Biochemist: The target is a cyclase from Actinomycetota, with this sequence: MTTLRIEHPTPDYDAWKQVFDADPLGREQSGVRGYRILRSVGDPTLVMIDLDFDSAGEAESFLTRLRVLWQSNPLLTGNPKARVVETAESKDY

The starting nanobody, numbered sequentially along its chain, is: DVQLQASGGGSVQAGGSLRLSCVASQNISSFIVLGWYRQVPGSQRERVALISVVFTNYAGSVEGRFTISRDNAKNSIYLQMNNLKPEDSAVYYCRALGYGSYWGQGTQVTVSS

Backbone model:
Amino acid sequence: MTTLRIEHPTPDYDAWKQVFDADPLGREQSGVRGYRILRSVGDPTLVMIDLDFDSAGEAESFLTRLRVLWQSNPLLTGNPKARVVETAESKDY
Amino acid sequence: DVQLQASGGGSVQAGGSLRLSCVASQNISSFIVLGWYRQVPGSQRERVALISVVFTNYAGSVEGRFTISRDNAKNSIYLQMNNLKPEDSAVYYCRALGYGSYWGQGTQVTVSS
């Protein structure tokens, strides 16, 4: 499983979330299998998003389109960081 | 405080065309996403078409038949609806999304067999 892991600040979580929920890029059509939105406990301005894909190629293609969207309104996402990652290990206790 | 006025709805026979318009009270270039949604009674509003600066997104049921466009000079977005089907009958709402979510009042589209 390949994950596109994103983090960025947002000055207005509700406004950011409304844009996210509108899904302007078409997450499912683009190969996103699922997602998680995470909030930092210690920093209420920080948002993290994991988007799961079947392949790194799909994740990289989506990231390219997502960077264009971020440039259209940087006030909601600041200077985002993104990485394409693979799960190396997972364990439940 | 953003006003959206949707128009262009009406009645048409199946296979026909309509063009919806939505005029905003502010420059539409200040919004991240603009679009059209539709609602039949008893259902939630469903996404029909979205437009941003560089891309568009369509619901699968309308892809190839509907085209969203924008005209920044007229503060307007449009939905060209071709090859209409009875299942396209709904109230159509325009939406502008940025530092807030704003909805038009809706325009009725009725497609008869």
């Amino acid at each position: 499983m390949t994950t596109l892991r994103i983090e960025h600040p947002t000055p207005d979580y509700d406004a950011w979330k409304q844009v996210f929920d509108a899904d302007p890029l078409g997450r499912e059509q683009s190969g996103v299998r699922g997602y998680r939105i995470l909030r930092s406990v210690g920093d209420p301005t920080l948002v993290m998003i994991d988007l799961d894909f079947d392949s790194a190629g799909e994740a990289e293609s989506f990231l390219t389109r997502l960077r264009v969207l971020w440039q259209s309104n940087p006030l909601l996402t600041g200077n985002p960081k993104a990485r394409v990652v693979e799960t190396a290990e997972s364990k439940d206790y | 405080d953003v006003q959206l006025q949707a128009s262009g709805g009406g009645s048409v026979q199946a296979g026909g065309s309509l063009r919806l318009s939505c005029v905003a009270s502010q420059n539409i270039s200040s919004f991240i996403v603009l679009g059209w949604y539709r609602q039949v009674p008893g259902s939630q509003r469903e996404r029909v078409a979205l437009i941003s600066v560089v891309f568009t997104n369509y619901a699968g049921s309308v892809e190839g038949r509907f085209t969203i466009s924008r005209d920044n000079a007229k503060n307007s977005i449009y939905l060209q609806m071709n090859n209409l089907k009875p299942e396209d009958s709904a109230v159509y709402y325009c939406r502008a999304l940025g530092y807030g979510s704003y909805w038009g009042q809706g325009t009725q589209v009725t497609v008869s067999s």

Structural biologist: All the structures and outcomes here are computed predictions, untested by experiment.

Biochemist: What do F55M in the binder's CDR2 and L97Q in CDR3 do?

Structural biologist: They are predicted to be strongly deleterious. Originally, F55 rests on target L25, and L97 on Q18 and V19 in a target helix. The mutant cannot be placed reliably. Lost hydrophobic packing is a plausible cause, but either mutation could be responsible.

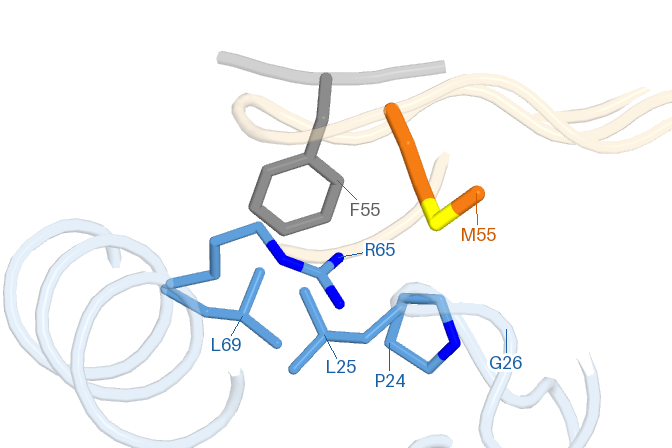
F55M near target L25 and R65, with the old side chain gray, the new one orange and target residues blue. Dashes in these pictures mark polar contacts in a single prediction; the description keeps to bonds found in a majority of the models.

Biochemist: How about L50F in CDR2 with Y99G in CDR3?

Structural biologist: Against the starting design, this mutant is predicted to be deleterious. L50 originally touches target A22, while Y99 lies against target L75 and L76 and hydrogen-bonds to the L75 backbone. One mutation adds bulk and the other removes a side chain, but no dependable binding arrangement emerges to show which matters.

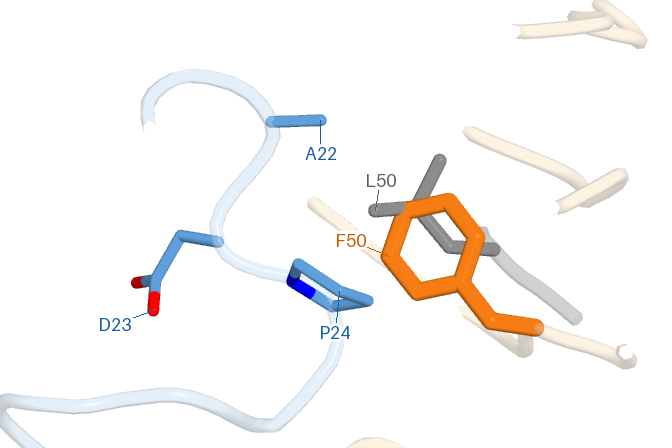
L50F beside target A22, D23 and P24.

Biochemist: And R95G with L97N, both in CDR3?

Structural biologist: The prediction is strongly deleterious, with the binder's placement uncertain. R95 starts without a stable target contact, whereas L97 covers target Q18 and V19. Polar asparagine may suit that patch poorly, though glycine could also loosen CDR3.

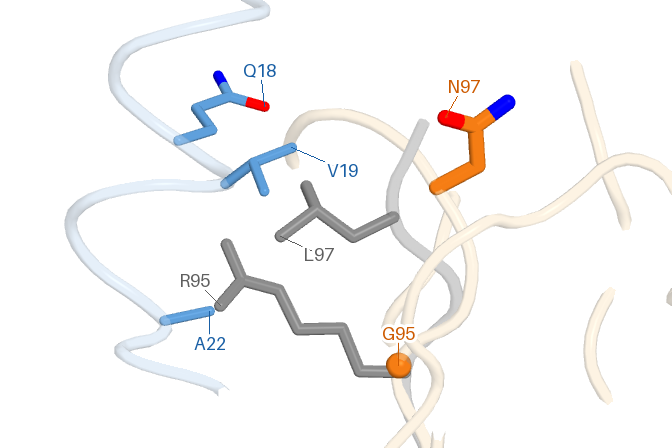
L97N and R95G, overlaid on the earlier design's pose, near target Q18, V19 and A22.

Biochemist: What does Y58L in CDR2 do?

Structural biologist: It is predicted to be neutral, so the starting design stays. Tyrosine has no lasting target contact and leucine only grazes target Q29, suggesting a peripheral position. Binder framework residue R47 gains a hydrogen bond to the target's D23 backbone, without evident benefit.

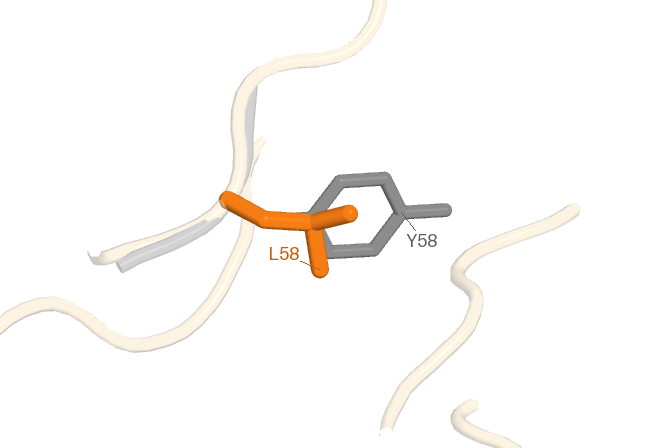
Y58L, with no target residue close enough to be drawn.

Biochemist: What about L50R alone?

Structural biologist: That is predicted to be strongly deleterious. Leucine sits against the small, nonpolar A22 of the target. The mutant has no trustworthy placement, so I can only infer that a long, charged side chain fits badly there.

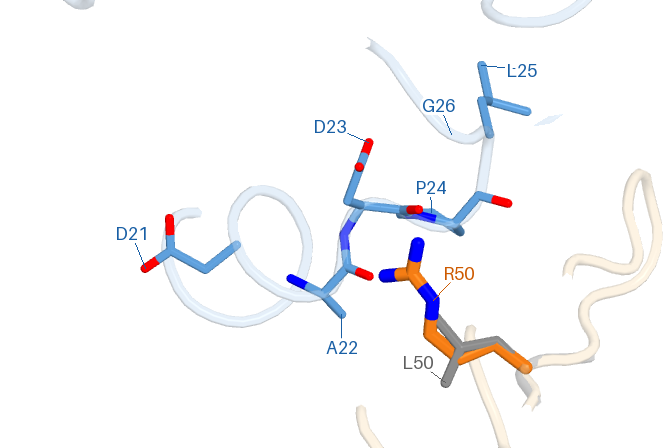
L50R, overlaid on the earlier design's pose, near target A22, D23 and P24.

Biochemist: And Y99M alone?

Structural biologist: This mutation is predicted to be beneficial, giving a new best design so far. Methionine keeps the contact with target L76 but gives up tyrosine's packing and hydrogen bond at L75. Meanwhile, binder R95 gains a hydrogen bond to target Q18. A flexible hydrophobic side chain may let CDR3 settle more comfortably.

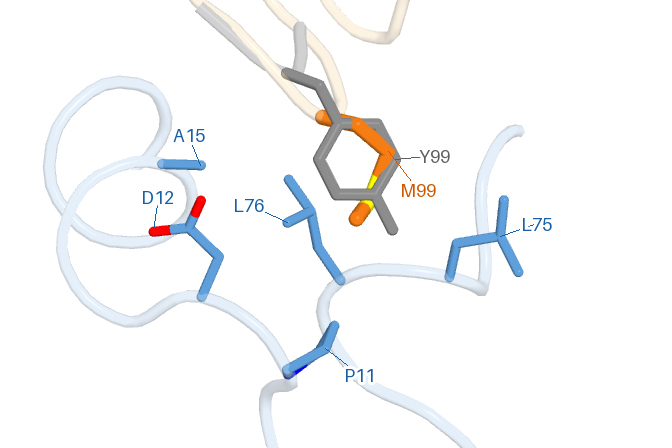
Y99M near target D12, A15, L75 and L76.

Biochemist: From there, what about the reversal M99Y together with S101Q in CDR3?

Structural biologist: The pair is predicted to be deleterious, so M99 stays. Tyrosine reaches target D12 and L75 as well as L76. However, glutamine merely leans on target Q18 where serine forms a hydrogen bond, and binder R95 loses its bond to Q18 too. Those polar losses may outweigh the added packing.

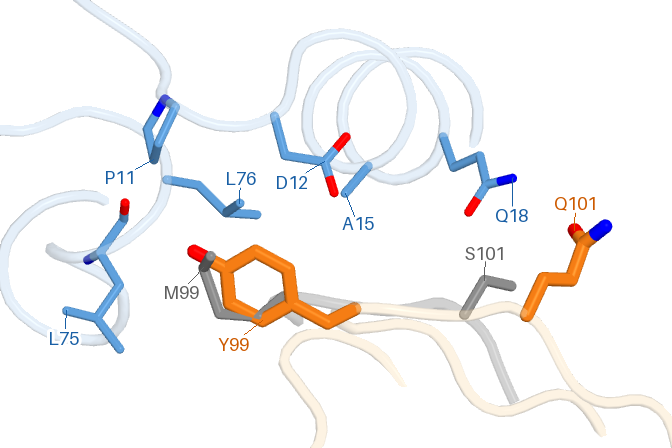
M99Y and S101Q near target D12, Q18, L75 and L76.

Biochemist: How do I32L and V33I in CDR1 fare?

Structural biologist: They are predicted to be deleterious. Leucine retains isoleucine's contacts with target V19, L69 and N73 but loses L76, while binder position 33 stays on target P24. The bond from binder R95 to target Q18 also disappears. New contacts by binder R47, L50 and F55 apparently do not compensate.

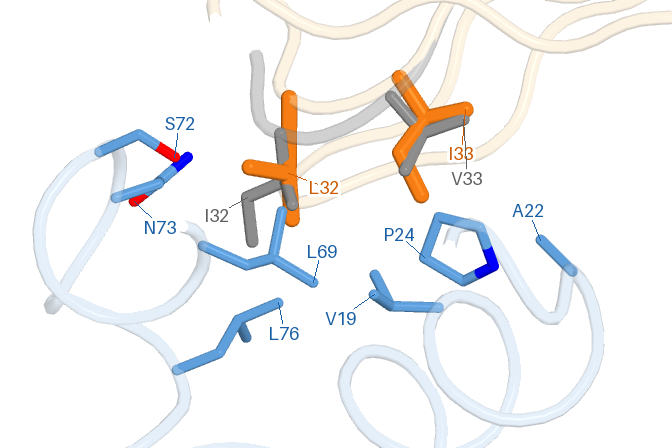
I32L and V33I near target V19, P24, N73 and L76.

Biochemist: What happens with N57M in CDR2 and G98S in CDR3?

Structural biologist: A strongly deleterious effect is predicted, and the complex has no reliable arrangement. Methionine cannot reproduce an asparagine side-chain hydrogen bond to the target's D23 backbone. G98 skims target A15, V19, N73 and L76, so serine may also crowd that space.

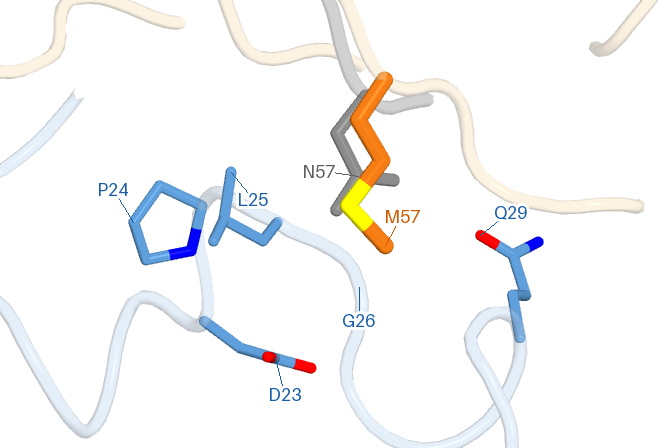
N57M beside target D23, P24 and Q29.

Biochemist: And S52A with F55L, both in CDR2?

Structural biologist: This mutant is predicted to be beneficial, and both mutations join M99 in the best design so far. Serine only brushes target L69, and alanine brushes P24 as well. Leucine keeps phenylalanine's contact with target L25 and trades R65 for V68. Binder L50 gains packing on target P24, and binder Y58 a backbone hydrogen bond to target Q29, while binder V54 and S101 lose contacts. Alanine may suit these nonpolar surroundings, but neither mutation can take sole credit.

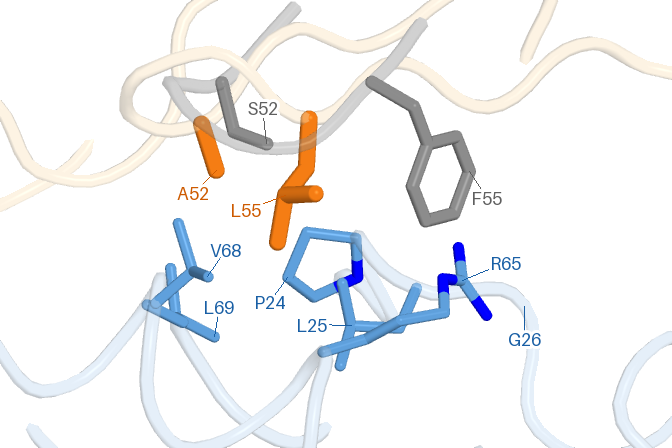
F55L and S52A near target P24, L25, V68 and L69.

Biochemist: What about V33A with N57S?

Structural biologist: Together they are predicted to be strongly deleterious. In the best design so far, both positions press against target P24. Alanine loses that contact, serine hydrogen-bonds to the P24 backbone instead, and binder L97 comes off target V19. The smaller side chains probably leave the proline poorly covered.

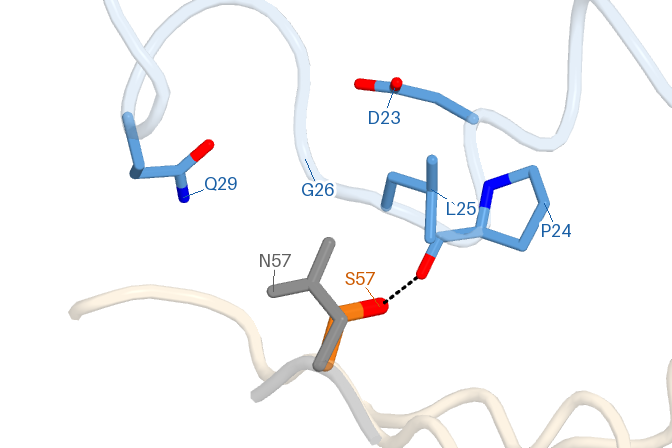
N57S beside target D23, P24 and Q29.

Biochemist: How about V53Y in CDR2 with L97M?

Structural biologist: That combination is predicted to be deleterious. Tyrosine exchanges valine's contact with target L69 for V68 and S72, and methionine meets target A22 in place of Q18 and V19. Binder Y58 also loses its bond to target Q29. Both longer side chains may overshoot the original patches.

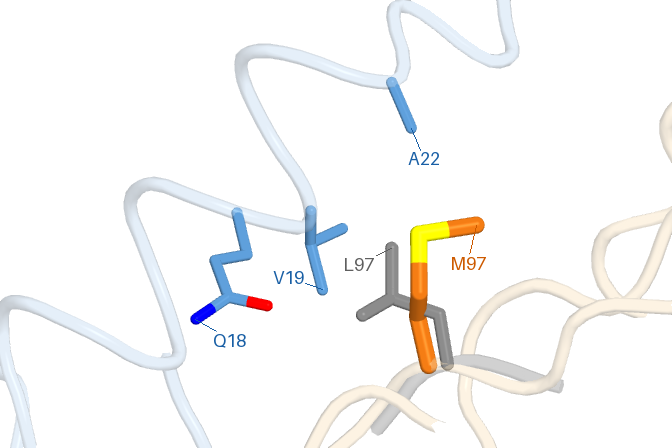
L97M near target Q18, V19 and A22.

Biochemist: And I32F with L97F?

Structural biologist: The predicted effect is strongly deleterious. F32 keeps target V19 and N73 but swaps P74 and L75 for S72 and L76. F97 adds target A22 to leucine's contacts. Binder R47 gains a salt bridge to target D23 and a bond to the A22 backbone, while binder Y58 releases target Q29. These contacts don't readily explain so large a setback, though the rings may be too bulky.

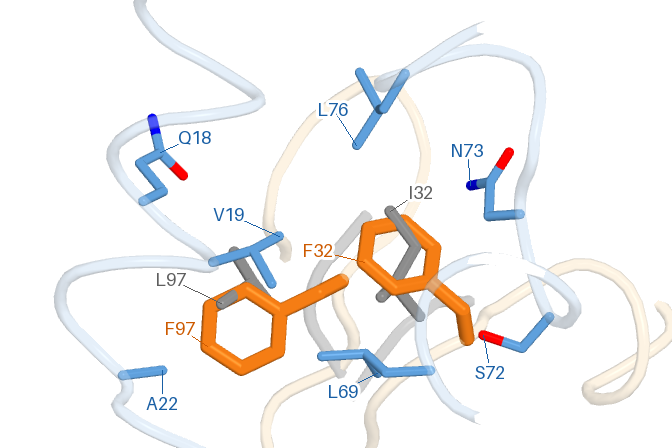
I32F and L97F near target Q18, V19, A22 and N73.

Biochemist: What does G98V do by itself?

Structural biologist: It is predicted to be strongly deleterious. Glycine lightly touches target A15, V19 and L75, whereas valine only grazes P74 and L75. As the mutant containing G98S also suffers, I suspect CDR3 needs glycine's small size or backbone freedom here.

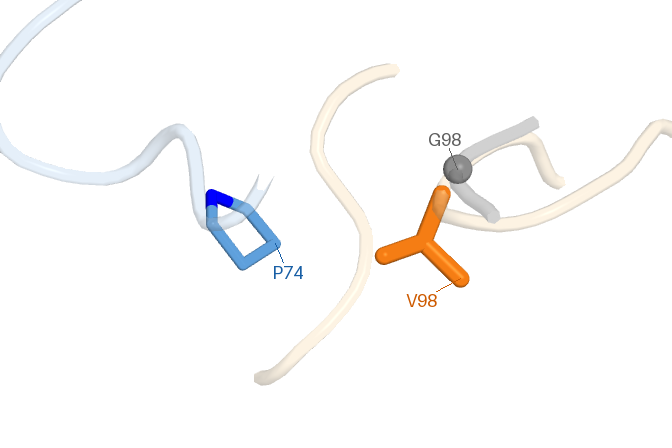
G98V beside target P74.

Biochemist: What about V53A with the reversal L55F?

Structural biologist: These are predicted to be beneficial, and both enter the best design so far. Valine's packing on target L69 gives way to light contact with V68 and L69. Phenylalanine keeps target L25 and V68 and adds R65. Binder A52 now rests on target P24, although binder Y58 loses its bond to target Q29. A smaller residue at 53 may let CDR2 seat the ring, but the mutations' effects cannot be separated.

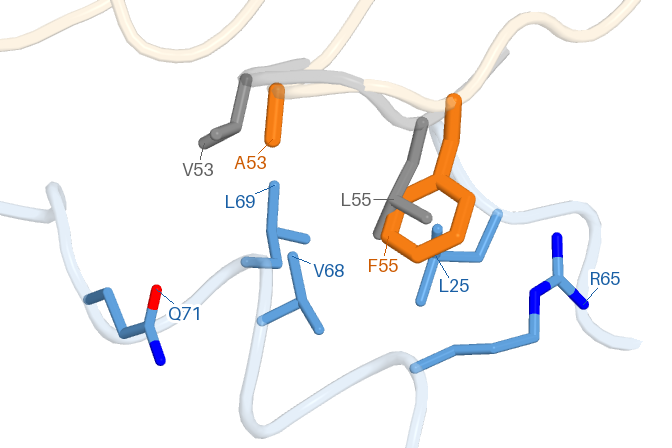
L55F and V53A near target L25, R65, V68 and L69.

Biochemist: And S101N?

Structural biologist: The prediction is neutral, and the mutation is not kept. Asparagine hydrogen-bonds to target Q18, which serine now scarcely reaches, but binder L50 loses its packing on target A22. The gain and loss may cancel.

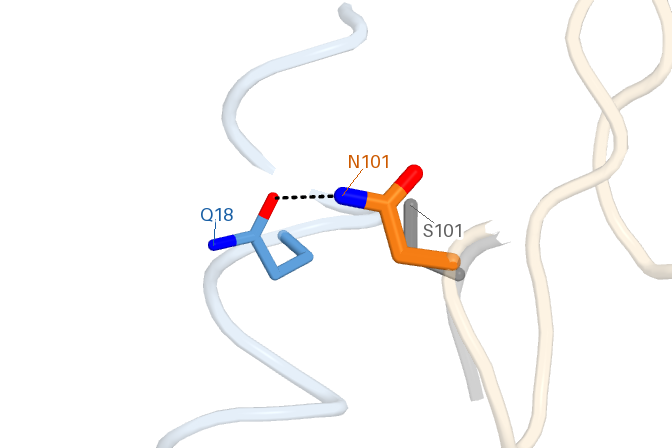
S101N beside target Q18.

Biochemist: How does I32Y with R95S fare?

Structural biologist: It is predicted to be strongly deleterious. Tyrosine keeps target V19 and N73 but exchanges P74 and L75 for L69, and serine loses arginine's bond to target Q18. Binder M99 also leaves target P74, though binder N57 gains a bond to the target's D23 backbone. Poorer contact with either the target loop or the Q18 helix could be responsible.

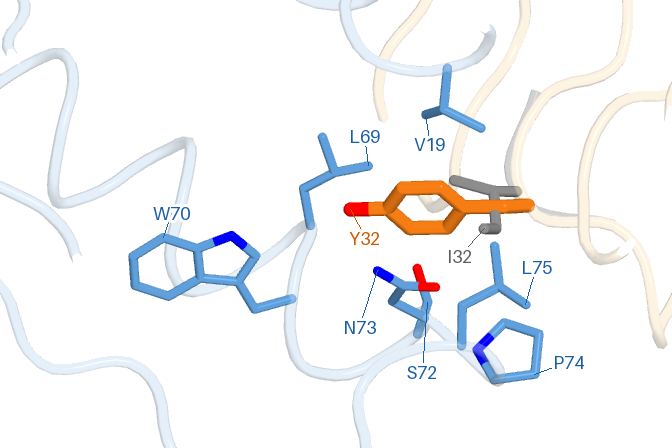
I32Y near target V19, L69, N73 and P74.

Biochemist: Which design is best overall?

Structural biologist: The one carrying S52A, V53A and Y99M, with F55 restored. Together these mutations are predicted to be strongly beneficial relative to the start, and the interface is modelled with confidence. Its sequence is: DVQLQASGGGSVQAGGSLRLSCVASQNISSFIVLGWYRQVPGSQRERVALIAAVFTNYAGSVEGRFTISRDNAKNSIYLQMNNLKPEDSAVYYCRALGMGSYWGQGTQVTVSS

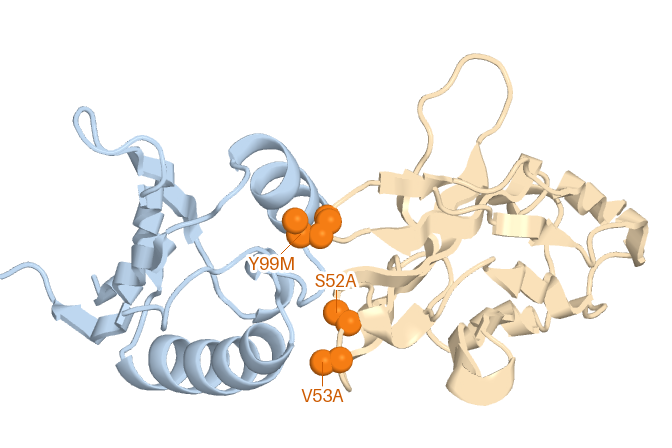
The final complex, with the target pale blue, the binder pale orange and side chains that differ from the start as orange spheres.

Biochemist: So what does this target want from a binder?

Structural biologist: The predictions favor closely fitted hydrophobic side chains. Binder I32 bridges target V19 and the loop from N73 to L75, flexible M99 lies on that loop, and L97 covers target Q18 and V19. Binder V33 and A52 meet target P24, L50 meets target A22, and F55, paired with a small A53, spans target L25, R65 and V68. Hydrogen bonds run from binder N57 to target Q29 and from binder R95 to target Q18.

The clearest things to avoid in the binder are arginine at 50 and valine in place of G98. The predictions also disfavor aromatic rings at 32, polar or bulkier residues at 97, and shrinking 33 and 57 together, though those lessons rest on paired mutations.